The target is 2-amino-4-hydroxy-6-hydroxymethyldihydropteridine pyrophosphokinase from Acidobacteriota.

Target sequence: MYKDVYLSLGSNLGDRTANLNRAISGLGELGQVVAVSSFYETEPMGFAAQPWFLNCAVKLGTEKMPKQLLSVVLDLEQQMGRRRVQKDGPRIIDIDILLFGNSIIDTKGLVVPHPAMHQRRFVLEPLAEIAAEVRHPVFKRTVRELRDALPPGQSVKRIEHSSPRMNVEQRK

Starting minibinder: EDVEFESPDPNTLRDLLQVFRIGMRWFRRYVEEYREYRREGDEERARMARREARRFMIMFMRIFLESLREYLRRQ

Predicted starting complex, target first:
């Protein structure tokens, strides 16, 4: 069954723009990339001295089952050289499944909706650019409403014209 | 113990209870994250994780109780 899936991508190690673009291209081999948000520069959480992130959101159309999609996403991360030396430390690429249609999934290894997305400005700002009206199936709030409910804090700044915005609507 | 459903219906008690169970599992995950930071001595991240867990619970319970009231009104 075809589903719209929303993913968050992040990078704060190496060439962050190239890493995001490579991940987006990789996702295009796993499904249909329908929309990609702008890239956002975002402040790392906590006191750890880390480079700032580039983040974006991706809308992916797929017929894969949730666990199948998770598996190929994890493979993509590994191909790109993801290593976690330290919890929450710098990484070449991080790909999180945020929403999988209206599904609610709580299994070993996969929790959908992502259980922290509603608290993360670096997730909700890019996601609202491409999916503002999509409802969170647990909170019954739109992405825009969740973003607007966030307390002030984390710096999240859109980078206009700093990387290609792909219009990947059907062109075949 | 695994839970997976495609589209919760707030008009059935079964789906309301499953949403509640999911919310409680998420809360437990936040509490475990807090405890992990405490064990690592990362007090700043522990405070942030506790604050995030509290915010989640407040928002979730408000929305769940609203859904439950709506269900009861239709009985």
């Amino acid at each position: 069954m075809y589903k719209d899936v929303y993913l968050s991508l992040g990078s704060n190690l190496g060439d962050r723009t190239a890493n995001l673009n490579r991940a987006i291209s990789g996702l295009g081999e796993l499904g249909q990339v329908v929309a990609v948000s702008s890239f956002y520069e975002t402040e790392p959480m906590g006191f750890a001295a880390q480079p700032w992130f580039l983040n974006c959101a991706v809308k992916l159309g797929t017929e894969k089952m949730p666990k199948q999609l998770l598996s190929v996403v994890l493979d993509l991360e590994q191909q790109m050289g993801r290593r976690r030396v330290q919890k929450d430390g710098p990484r070449i690429i991080d790909i999180d499944i945020l929403l999988f249609g209206n599904s609610i999934i709580d299994t070993k290894g996969l929790v959908v909706p992502h259980p922290a997305m509603h608290q993360r400005r670096f997730v909700l700002e890019p996601l609202a650019e491409i999916a503002a009206e999509v409802r969170h199936p647990v909170f019954k709030r739109t992405v825009r409403e969740l973003r607007d409910a966030l307390p002030p804090g984390q710096s999240v700044k859109r980078i206009e014209h700093s990387s290609p915005r792909m219009n990947v609507e059907q062109r075949k | 113990e695994d839970v997976e459903f495609e589209s919760p219906d707030p008009n059935t008690l079964r789906d309301l209870l499953q949403v509640f169970r999911i919310g409680m599992r998420w809360f437990r995950r936040y509490v475990e994250e807090y405890r992990e930071y405490r064990r690592e001595g990362d007090e700043e991240r522990a405070r942030m994780a506790r604050r995030e867990a509290r915010r989640f619970m407040i928002m979730f319970m408000r929305i769940f109780l609203e859904s439950l009231r709506e269900y009861l009104r239709r009985q």

Nothing here is measured: every structure and every effect on binding is a computed prediction.

The first mutant combines E4→Q and E6→K. The binder's E4 sits in its strand, against the target's I105, while E6, in the adjoining loop, forms a salt bridge with the target's K3 and a backbone hydrogen bond with S103. The pair appears detrimental to predicted binding and is dropped. The mutant cannot be placed reliably on the target. A lysine facing K3 may turn attraction into repulsion, though E4→Q could contribute too.

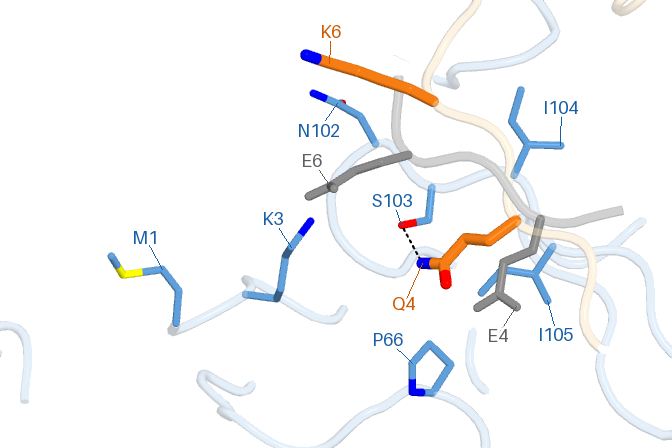
E4→Q and E6→K near the target's K3, S103 and I105, with old side chains in gray, new ones in orange and target residues in blue. These views use one predicted model apiece and draw its polar contacts as dashes; the text goes by what most predictions agree on, which may be fewer bonds.

Next, E6→D shortens that same acidic side chain, and F60→Y alters a ring in the binder's second helix that rests on the target's V138 and F139. Against the parent sequence, the predicted advantage in binding goes to the parent. No dependable bound arrangement emerges. Aspartate might reach K3 less easily, or tyrosine's hydroxyl might suit the greasy patch poorly.

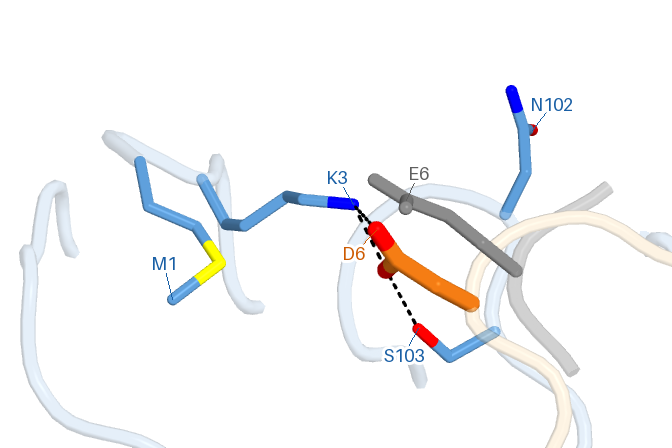
E6→D beside the target's K3 and S103.

E1→P changes a binder residue that only grazes the target's D106, while F5→V replaces one that meets the target's I104 through both packing and a backbone hydrogen bond. If the binder takes on both, its engagement with the target is expected to be preserved, and the parent sequence stays. P1 remains peripheral. V5 keeps the hydrogen bond but loses the packing, suggesting that the ring is dispensable.

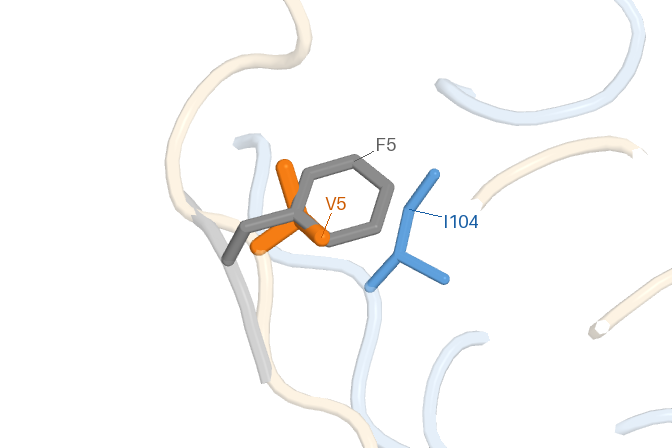
F5→V next to the target's I104.

P8→I and R29→E come together. The binder's loop residue P8 leans on the target's I104, and R29, in its first helix, makes a salt bridge to the target's D106. Introducing the pair sharply lowers predicted affinity, so neither is kept. The bound position becomes uncertain. Placing a negative charge opposite D106 is a plausible cause, although losing proline could also loosen the loop.

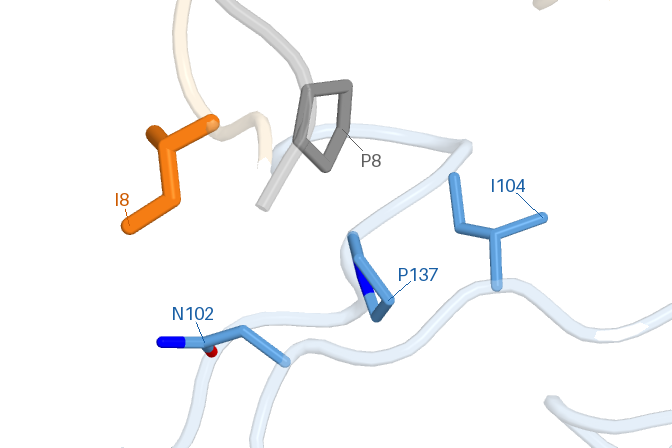
P8→I, overlaid on the parent's pose, near the target's N102, I104 and P137.

F60→V, on its own, replaces the binder ring lying against the target's V138 and F139. This mutant's computed affinity sinks far below that of the parent sequence, which is retained. There is no trustworthy complex to inspect, but valine is probably too short to cover the patch, and its branched shape is also less comfortable in a helix.

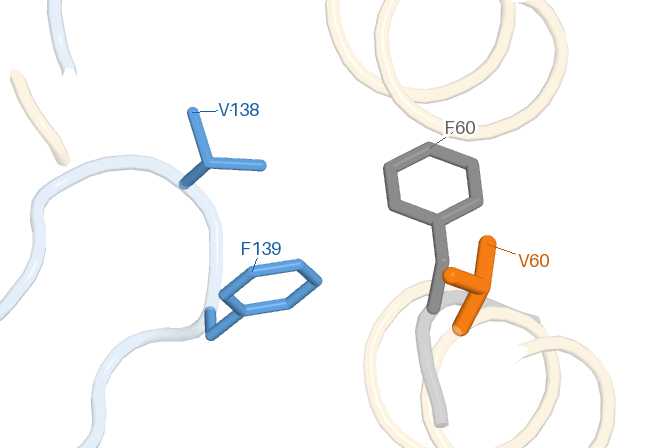
F60→V opposite the target's V138 and F139.

F5→L revisits the binder strand residue that hydrogen-bonds to and presses against the target's I104. This mutant is predicted to be a stronger binder and becomes the parent sequence. L5 keeps the backbone bond without the packing, while the binder's E4 gains contact with the target's T107 and E6 adds a hydrogen bond to S103. Leucine may let the strand settle more closely. Removing the ring cannot be the whole story, since the valine mutant brings no gain.

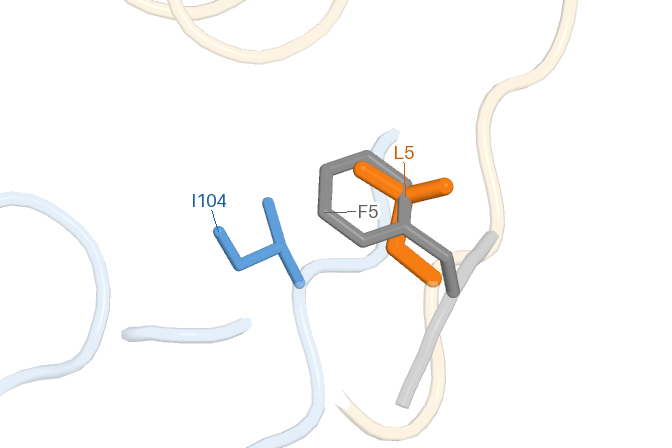
F5→L beside the target's I104.

R55→E reverses the charge of a residue in the binder's second helix that lies against the target's P151. The substitution appears inconsequential for modelled binding and is not carried forward. E55 finds no steady partner, while the binder's R25 gains a hydrogen bond to the backbone of the target's D106. The P151 contact seems to matter little, or its loss is offset.

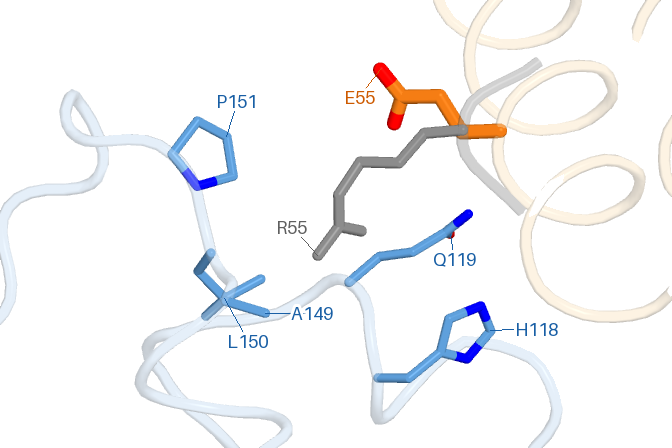
R55→E near the target's H118, Q119 and P151.

F60→Q puts a polar amide in place of the binder ring covering the target's V138 and F139. In predicted binding, the parent sequence has the advantage and stays. Q60 only brushes V138, and among other shifts the binder's W26 loses contact with F139. This hydrophobic patch seems to prefer a large nonpolar partner.

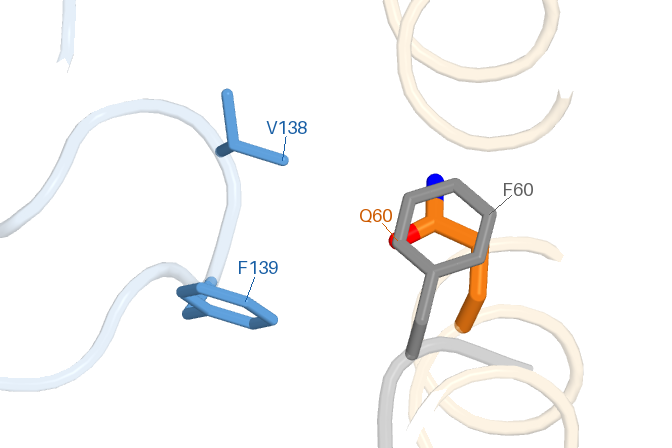
F60→Q facing the target's V138 and F139.

Y30→Q and I63→V alter both binder helices. Y30 packs against the target's P115, H118 and Q119, hydrogen-bonding to H118 and the P115 backbone, while I63 contacts the target's F139 and R141. With both substitutions, engagement is expected to be enhanced, and both join the parent sequence. Q30 merely skims its old partners, and V63 sits against F139 and K140. The contacts do not readily explain the gain, though smaller side chains might let the helices seat more comfortably.

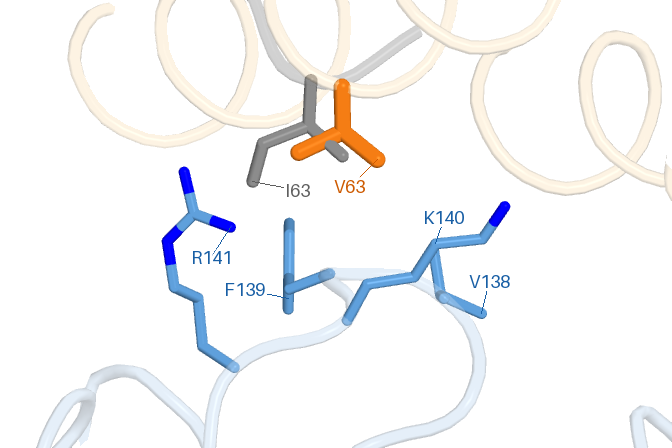
I63→V among the target's F139, K140 and R141.

E1→N changes the binder's tip, in glancing contact with the target's D106, and V63→W enlarges the residue touching the target's F139 and K140. Introducing them lowers computed affinity, so both are discarded. N1 stays marginal, W63 reaches F139, R141 and L146, and the binder's E66 gains a salt bridge to R141. New contacts need not mean a better fit: tryptophan's bulk may push the helix from its preferred position.

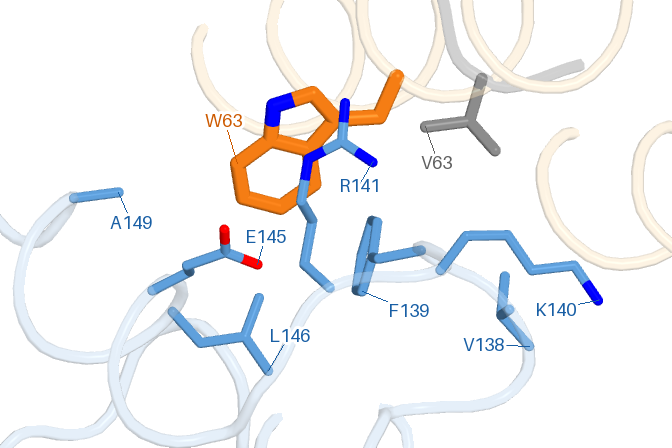
V63→W with the target's F139, K140, R141 and L146.

L5→F restores the original residue where the binder's backbone bonds to the target's I104. The mutant's predicted affinity falls below that of the parent sequence, so leucine stays. The ring packs against I104 again, but the binder's E6 loses its packing against the target's K3. This supports the idea that position 5 matters through its effect on neighboring residues.

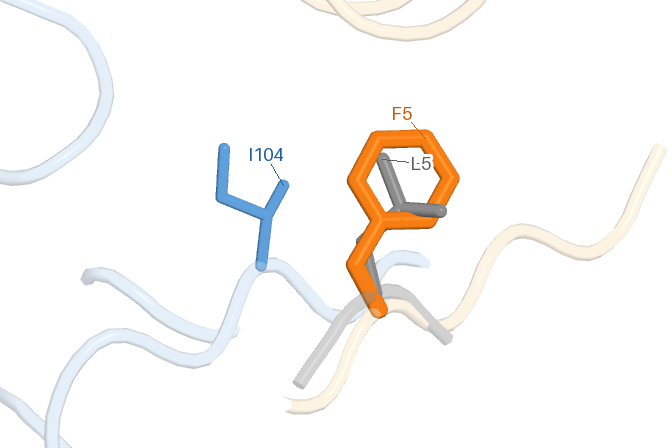
L5→F alongside the target's I104.

V3→I slightly enlarges a binder strand residue whose backbone hydrogen-bonds to that of the target's D106. The mutant is modelled as a stronger binder and takes over as the parent sequence. I3 keeps that bond, and the binder's E6 regains a hydrogen bond to the target's S103 that was lost with Y30→Q and I63→V. Isoleucine shares valine's liking for strands, and its extra bulk may subtly improve the alignment.

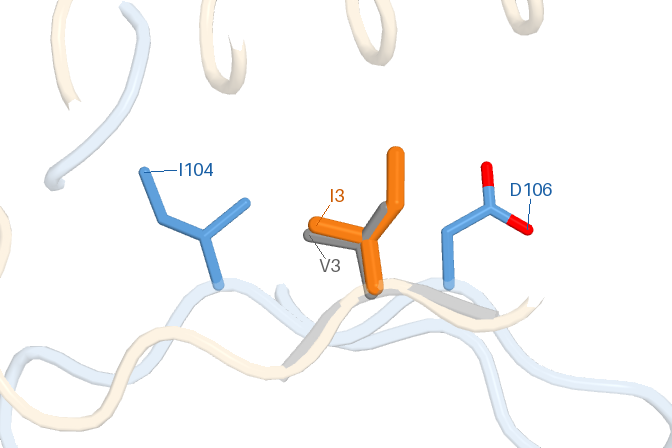
V3→I near the target's I104 and D106.

S67→N replaces a serine in the binder's second helix that hydrogen-bonds to the target's K140. The substitution appears harmful to predicted binding and is left behind. N67 makes only faint contact with K140. Asparagine can form hydrogen bonds too, but its greater length probably misplaces the polar group here.

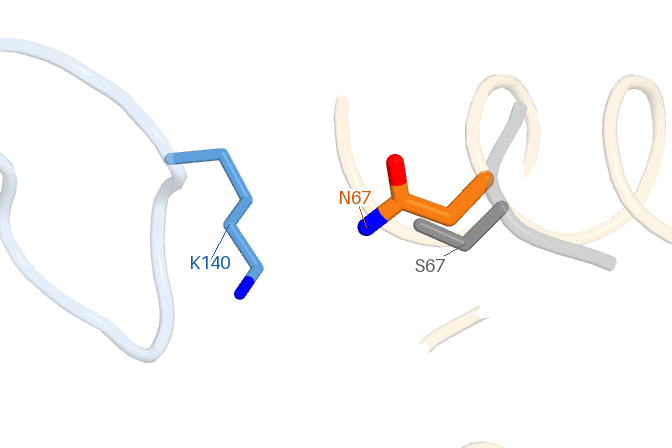
S67→N beside the target's K140.

D2→E lengthens a binder loop residue resting on the target's T107, and V63→A trims the side chain against the target's F139 and K140. Compared with the parent sequence, the mutant has the predicted advantage in binding, and both substitutions are kept. E2 still touches T107 and now forms a salt bridge with the target's K67 and a hydrogen bond to the K108 backbone. A63 retains its partners, while the binder's W26 gains a hydrogen bond to the target's D106 and loses contact with H136. Glutamate's reach and alanine's compact, helix-friendly shape could both help, but their effects cannot be separated.

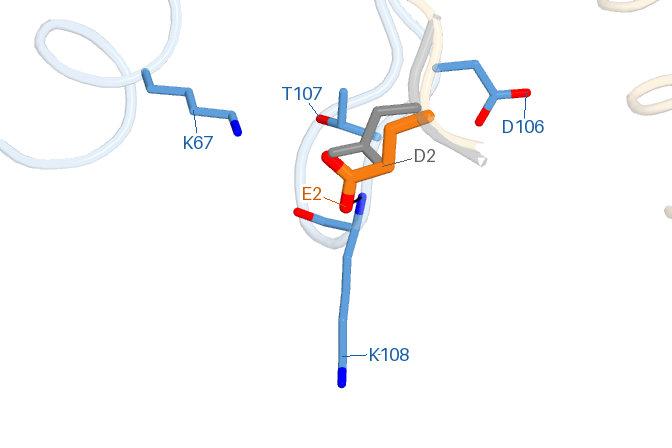
D2→E among the target's K67, T107 and K108.

S7→A changes a binder loop residue that scarcely meets the target's N102, and M59→F replaces a methionine nestled against the target's H118 and F139. If the binder takes on both, its engagement is predicted to be impaired, so the parent sequence stands. A7 remains at the fringe, while F59 keeps the old partners and adds the target's L146. The contacts show no clear cause, though a rigid ring may fit less well than flexible methionine.

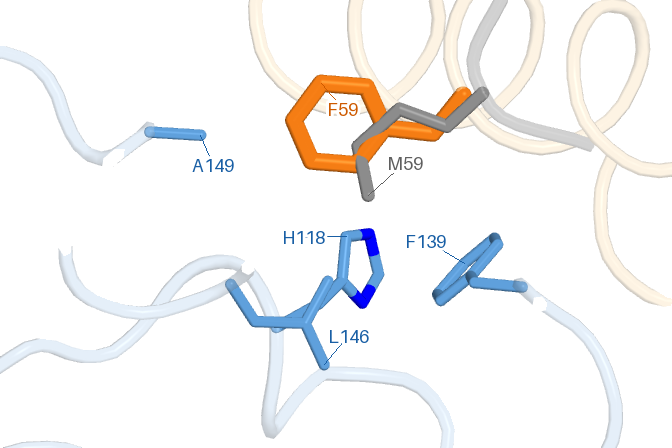
M59→F near the target's H118, F139 and L146.

The best design overall carries D2→E, V3→I, F5→L, Y30→Q and I63→A. It is predicted to bind far better than the starting minibinder, with a confidently modelled interface.

Final sequence: EEIELESPDPNTLRDLLQVFRIGMRWFRRQVEEYREYRREGDEERARMARREARRFMIMFMRAFLESLREYLRRQ

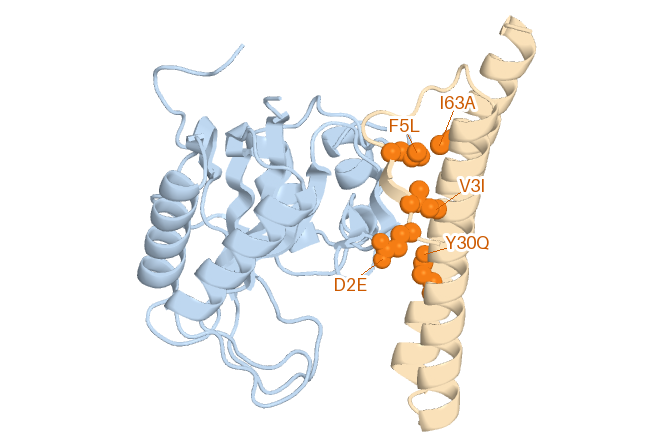
The final complex, with the target in pale blue, the binder in pale orange and side chains that differ from the start as orange spheres.

For this target, the predictions favor a binder strand that pairs backbone to backbone with the target's S103, I104 and D106. Isoleucine at binder position 3 and leucine at 5 suit that strand, flanked by glutamates at 2, 4 and 6 that reach the target's K67 and K3. In the binder's first helix, the positive R25 and R29 meet the target's D106, while W26 lays a large ring across V111, P113 and P115.

In the second helix, the predictions favor nonpolar cover for the target's V138 and F139, supplied by the binder's F56, M59 and especially F60. A small residue seems best at 63, though it is never varied alone, and serine beats asparagine at 67. They disfavor a smaller or polar residue at 60 and, on the evidence of paired substitutions, charge reversals at 6 or 29 and bulky rings at 59 or 63.